User: The target is a YciI family protein from Oligoflexus, possibly a single domain of it: MKLYIYDLALRPDYHDVSTWDDKVQEVFAQHGEFLNRAVQHGRVMFVGRTDTQPQDNYGLVVFEADNQADAEEFMNQDPAIARGVMMGRAFPFKILRVTDQARKWQAW

The starting binder is a nanobody: QVQLVESGGGLVQAGGSLKVSCAASGRTISTYVMAWFRQAPGKEREFVSGIKPDGSTEYADSVKGRFTISRDNTKNTVSLQMDSLKPEDTAVYYCAAVRPTWWLGLRPGDMKYWGQGTQVTVSS

In silico complex, binder last:
């Protein structure tokens, strides 16, 4: 197992939240459930996003995978990517530093 | 397909209180993020307060301690109690809703459904 990261951004067709129908809203719910379960199982180390307008936001998912192909397979299981609402790219990743203080900023 | 209708706006003296309400129809709002925004003449629409399905709340700094958001899932309503009103609170108040997602925050662009607004005027 090695560390990987994938980024996330909304595809252009989904930049205007007012146009999201029930199917799109359900995809976002499934996306949250997917990531939450992966965190609970220890596969994902960190999930975060920028906190700006939806069209300008990007997300970051740090996770374990055996190799690049496994990393891309995991990323493509994300419902937001699988259902074509978001796009992402997976890369090898290294944690260079982390502080015990970071946990106090986690939203539970 | 959620319709939102605000009510309870009006004229009030500075230092007074007013309660605005938002009635939702089409769907239950128990699983929605509900929020109040306001827009004064010549200004951009701004966030005032929000409430999540789990009951947690957020407030703009300018209204903290003076405004209280609440939700009544039985009546399918959300309300904003506004105390210690100032002339600067004068605006059209809008109710808004969106299903919660990790991707969205509490900006106007994050909201799916909007009401038509209710005018609140605070006189000196």
């Amino acid at each position: 197992m090695k560390l990987y990261i994938y980024d996330l951004a909304l595809r252009p067709d989904y930049h205007d939240v007012s146009t999201w129908d029930d199917k799109v809203q359900e995809v976002f719910a499934q996306h949250g459930e997917f990531l939450n379960r992966a965190v609970q199982h220890g596969r994902v180390m960190f999930v975060g996003r920028t906190d700006t307008q939806p069209q300008d936001n990007y997300g970051l998912v740090v996770f374990e995978a055996d190799n690049q192909a496994d990393a891309e397979e995991f990323m493509n299981q994300d419902p937001a990517i699988a259902r074509g609402v978001m796009m992402g790219r997976a890369f090898p990743f290294k944690i260079l530093r982390v502080t015990d203080q970071a946990r106090k900023w986690q939203a539970w | 397909q959620v319709q939102l209708v605000e009510s309870g706006g009006g004229l009030v003296q500075a230092g007074g209180s007013l309660k605005v309400s938002c009635a939702a129809s089409g769907r239950t709002i128990s699983t929605y993020v509900m929020a109040w925004f306001r827009q004064a003449p010549g200004k951009e629409r701004e966030f005032v307060s929000g409430i999540k399905p789990d009951g947690s709340t957020e407030y703009a700094d300018s209204v903290k301690g003076r405004f209280t958001i609440s939700r009544d899932n039985t009546k399918n309503t959300v309300s904003l109690q506004m105390d210690s009103l100032k002339p600067e609170d004068t605006a059209v108040y809008y109710c808004a809703a969106v299903r919660p997602t990790w991707w969205l925050g509490l900006r106007p662009g994050d909201m799916k459904y909007w009401g038509q607004g209710t005018q609140v005027t605070v006189s000196s």

How does it sit?

Advisor: Mostly through CDR3. Numbering sequentially along each chain, binder W103 nestles among target residues including L8, L10, F28, Y58 and M86. Binder W102 lies against target G32, L35, N36 and V47, and binder L104 against target V17, W20 and P54. Binder R27 and R107 form salt bridges with target D22 and D51, respectively. All structures and binding effects here are computed estimates, untested by experiment.

User: Do V98→G, D110→S and Y113→F in CDR3 bring stronger predicted binding?

Advisor: No, predicted binding weakens sharply, and no reliable pose emerges. D110 originally touches target P54, Y113 grazes target Q25, and V98 has no steady contact. Glycine may loosen the loop's base, but the mutations' effects cannot be separated.

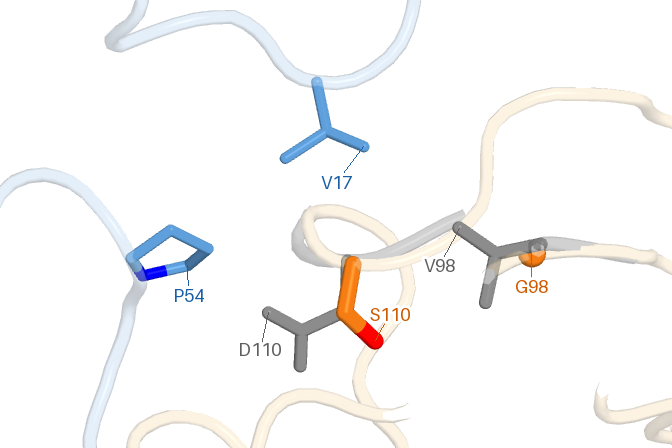
D110→S and V98→G overlaid on the parent's pose near target V17 and P54, with old side chains gray, new ones orange and target residues blue. Throughout, dashed lines are the polar contacts of just the one model drawn; only those that persist from model to model count as bonds in the text.

User: Explain what S56→I in CDR2 does.

Advisor: It leaves predicted binding about unchanged. Isoleucine reaches target W108, where serine has no steady contact, but to no evident benefit. The parent sequence stays.

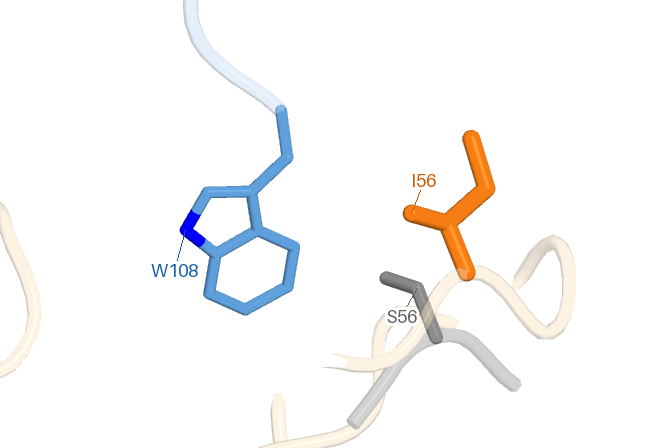
S56→I beside target W108.

User: What consequence do P100→S and G109→S in CDR3 have?

Advisor: Predicted binding becomes stronger, and this design becomes the parent sequence. Position 100 has no steady contact either way. G109 only brushes the target, whereas serine hydrogen-bonds to target Q53. That bond may help, as may a backbone freed from proline.

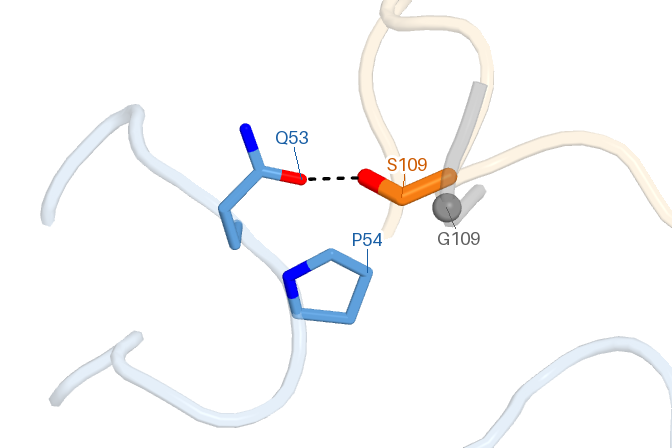
G109→S near target Q53 and P54.

User: Do W102→P, L104→V and R107→Y improve on that parent?

Advisor: No, modeled binding is far weaker. Proline touches target G32 but loses tryptophan's contacts with target L35, N36 and V47. Positions 102 and 104 both lose backbone hydrogen bonds to target R49, and valine hardly reaches target W20. Tyrosine still meets target D51 but cannot form the salt bridge. Any of these losses could contribute.

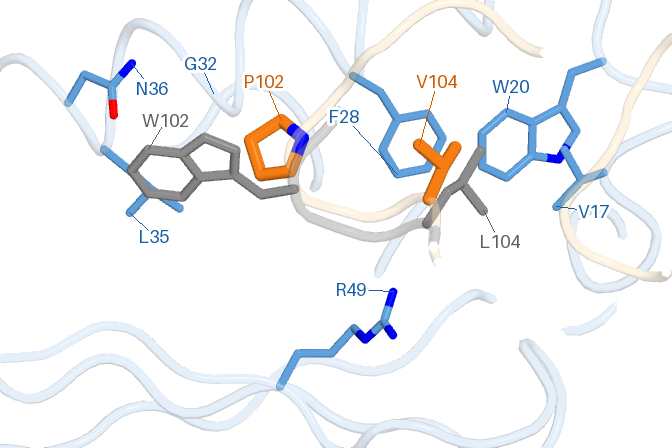
W102→P and L104→V among target W20, G32, L35, N36 and R49.

User: Explain what R107→G does alone.

Advisor: It impairs predicted binding. Arginine pairs with target D51 and hydrogen-bonds to the backbone of target D51 and T52, while glycine keeps none of this. A long, positive side chain appears to suit this acidic loop.

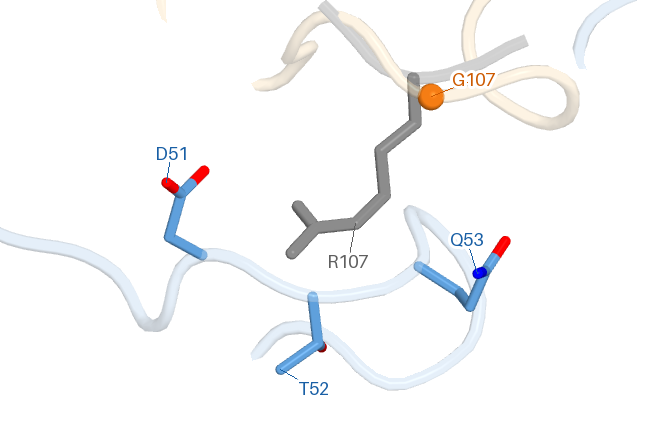
R107→G near target D51, T52 and Q53.

User: What consequence does Y113→R have?

Advisor: Essentially none is predicted, so the parent sequence stays. A faint contact with target Q25 gives way to one with target D22. Binder CDR2 gains contacts with target W108, while binder T101 loses target F28, so the shifts may cancel.

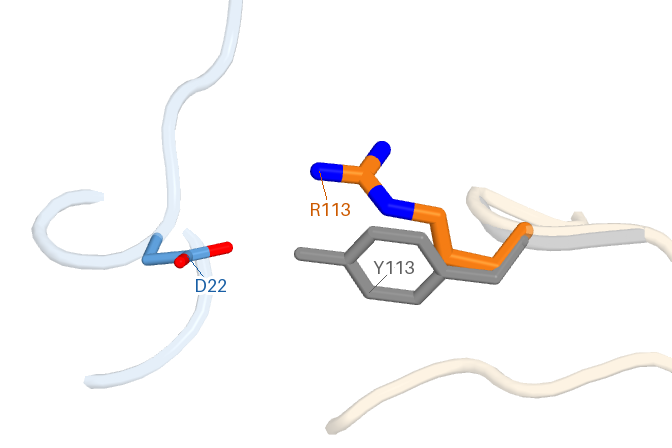
Y113→R near target D22, with the old binder overlaid on the new pose.

User: Do T101→V, W103→V and L106→W bring stronger binding in the model?

Advisor: No, predicted binding falls steeply, with no dependable pose. In the parent, T101 touches target F28 and L106 has no steady partner. Valine is probably too small for the largely hydrophobic pocket W103 fills, although this design does not isolate that mutation.

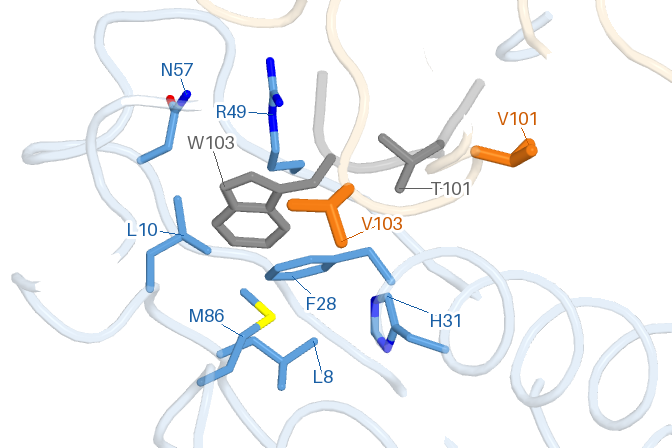
W103→V and T101→V among target L8, L10, F28, R49 and M86.

User: Explain what K52→W in CDR2 and G105→R in CDR3 do.

Advisor: They greatly impair predicted binding, leaving the pose uncertain. In the parent, K52 rests against target W108 and G105 skims target R49. Arginine could crowd and repel R49, or the added tryptophan may not fit.

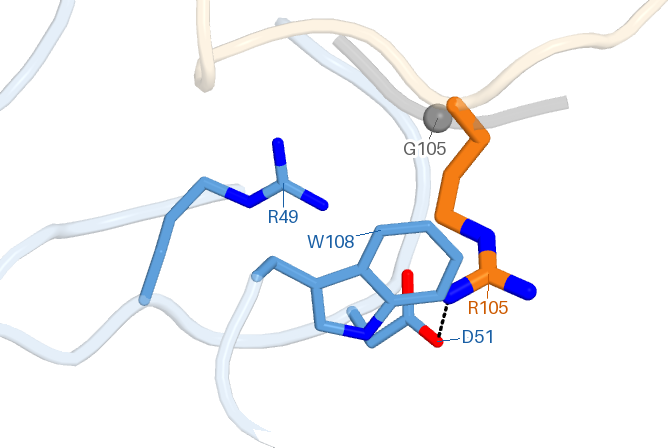
G105→R near target R49, D51 and W108.

User: What consequence does T101→S have?

Advisor: Computed binding becomes stronger, making this the parent sequence. Threonine leans on target F28, while serine only grazes target F28 and W108. Binder R107 gains contact with target Q53 as binder S109 loses its hydrogen bond there. These contacts do not clearly explain the gain.

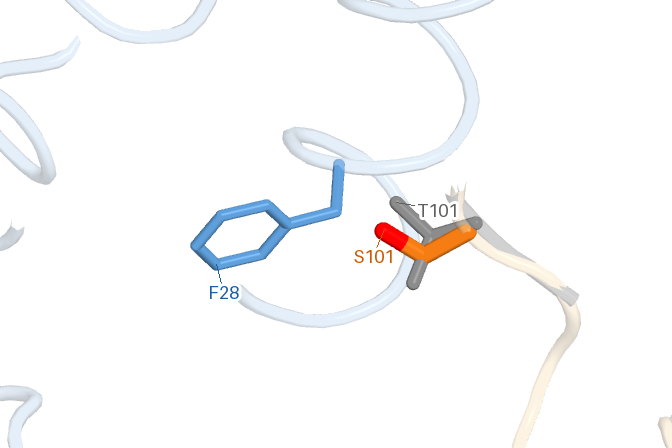
T101→S beside target F28.

User: Do R27→T and Y32→R in CDR1 strengthen predicted binding?

Advisor: No, it weakens in the model. Threonine gives up the salt bridge to target D22, while R32 turns a faint contact with target Q25 into a hydrogen bond. The new bond may not repay the lost charge pair.

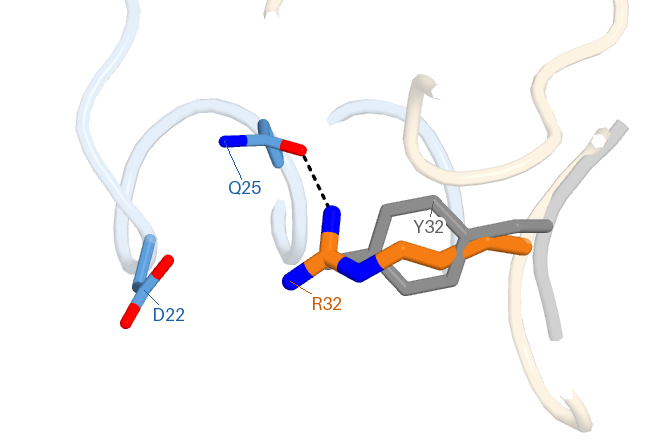
Y32→R near target D22 and Q25.

User: Explain what E58→K in CDR2 does with W102→I and M111→F in CDR3.

Advisor: Together they enhance predicted binding, and all three enter the parent sequence. Lysine lies against target W108, where glutamate has no steady contact, plausibly because aromatic rings favor cations. Isoleucine retains the contacts with target G32, L35 and V47, though not N36 or the backbone bond to R49. Position 111 still just brushes target V17. Binder S56 and S101 gain hydrogen bonds to target W108 and F28, respectively. No single mutation can take the credit.

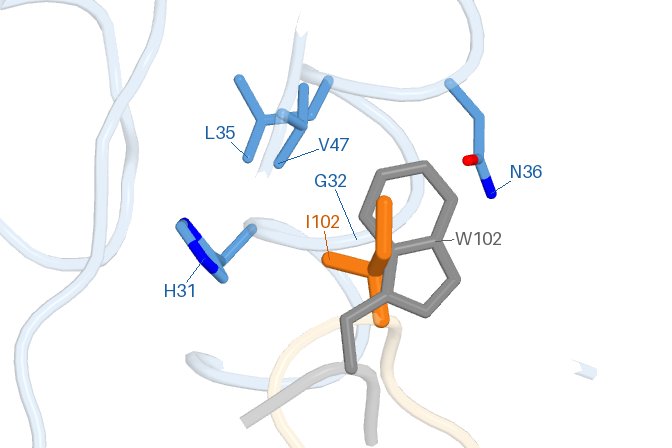
W102→I among target G32, L35, N36 and V47.

User: What consequence does K52→R have?

Advisor: Practically none in the prediction, and lysine stays. Both long, positive side chains lie along target W108 and hydrogen-bond to its backbone.

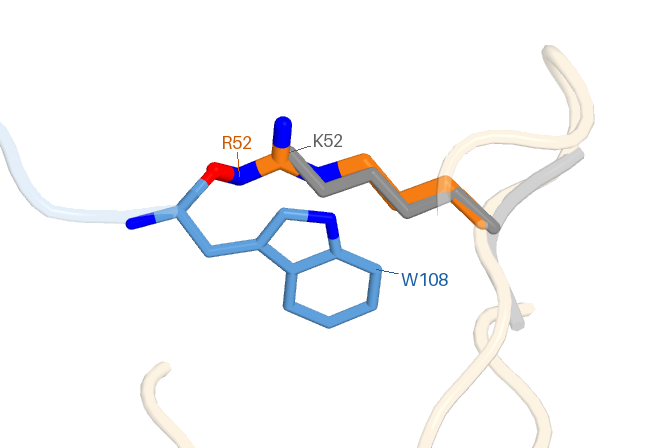
K52→R beside target W108.

User: Does G50→W in CDR2 bring stronger predicted binding?

Advisor: No, modeled binding is much weaker. Tryptophan presses against target W108, which glycine scarcely reaches, but binder S56 loses its bond to that residue and binder K112 loses a contact with target S18. The bulky ring probably disturbs the fit.

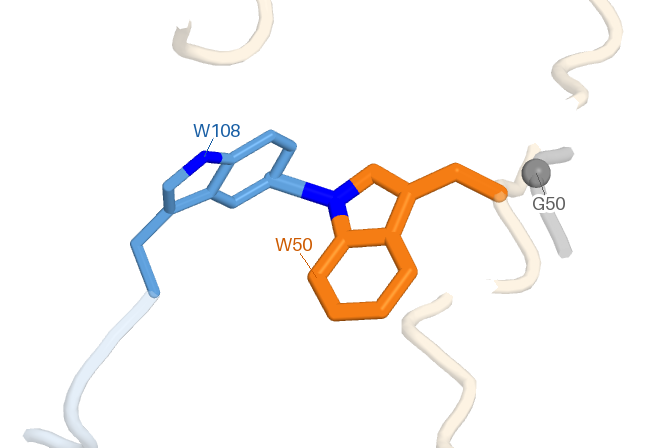
G50→W beside target W108.

User: Explain what R107→M, S109→N and D110→Q do.

Advisor: They severely impair predicted binding. Methionine still touches target T52 but loses the salt bridge to target D51, and glutamine loses the one D110 now makes with target R49. Asparagine swaps contact with target P54 for a hydrogen bond to target Q53, which seems poor compensation for both charge pairs.

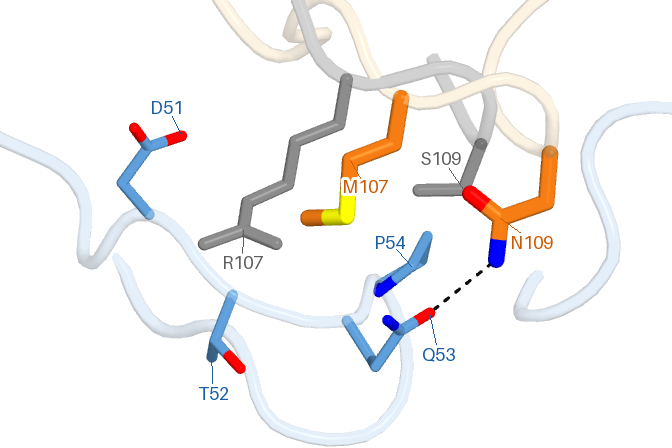
R107→M and S109→N near target D51, T52, Q53 and P54.

User: What consequence do R99→S, I102→V and D110→L have?

Advisor: Predicted binding becomes far weaker, and the model finds no trustworthy pose. The mutations remove R99's salt bridge to target E26 and D110's to target R49, and shorten the side chain facing target L35 and V47. The lost charges are a plausible cause, though not an isolated one.

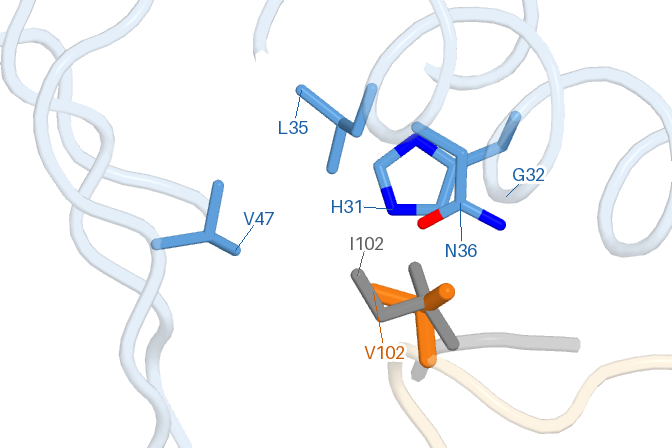
I102→V among target G32, L35 and V47.

User: Do K52→Y, L106→F and R107→S improve on the parent sequence?

Advisor: No, expected binding drops heavily. Both new aromatics preserve their positions' contacts with target W108, and serine hydrogen-bonds to target D51, but the salt bridge is gone. Binder S56 and S101 also lose their hydrogen bonds. This fits the other replacements of R107, although the aromatics may share the blame.

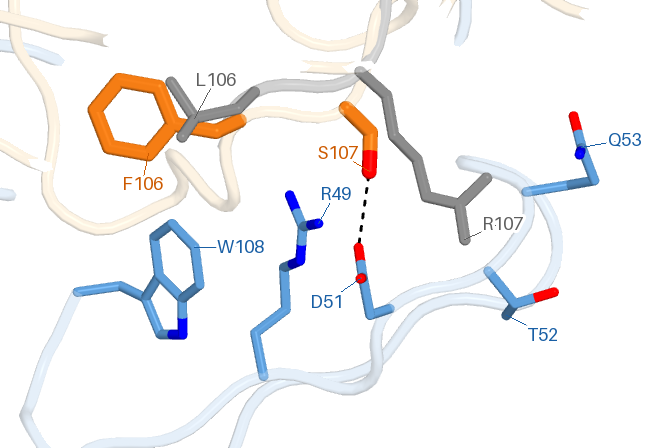
R107→S and L106→F near target R49, D51, T52 and W108.

User: Which design comes out best?

Advisor: The one carrying E58→K, P100→S, T101→S, W102→I, G109→S and M111→F, which has a confidently modeled interface and is predicted to bind far better than the start: QVQLVESGGGLVQAGGSLKVSCAASGRTISTYVMAWFRQAPGKEREFVSGIKPDGSTKYADSVKGRFTISRDNTKNTVSLQMDSLKPEDTAVYYCAAVRSSIWLGLRPSDFKYWGQGTQVTVSS

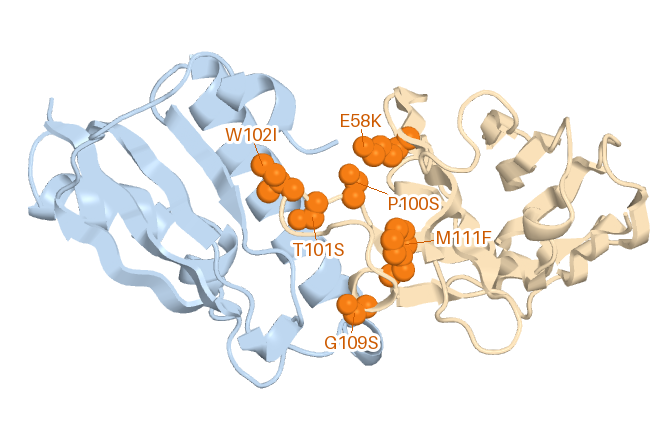
The final complex, with the target pale blue, the binder pale orange and side chains that differ from the start as orange spheres.

User: What does this target want from a binder?

Advisor: The predictions favor a hydrophobic CDR3 center: tryptophan at 103 in the pocket around target L10, F28 and M86, a sizeable nonpolar residue such as isoleucine at 102 against target L35 and V47, and leucine at 104 beside target W20. Serine is preferred to threonine at 101.

Around that center they favor complementary charges, with binder R107 facing target D51, binder D110 facing R49, binder R99 facing E26 and binder R27 facing D22. Only R107 has support from a single mutation. Against target W108, lysine or arginine suits binder position 52, and lysine at 58 belongs to a favorable combination.

They disfavor a bulky residue at binder position 50 and, less certainly, arginine at 105, proline at 102 or a small residue at 103. Above all, avoid trading a salt bridge for a neutral contact, since every design that does so is predicted to bind more weakly.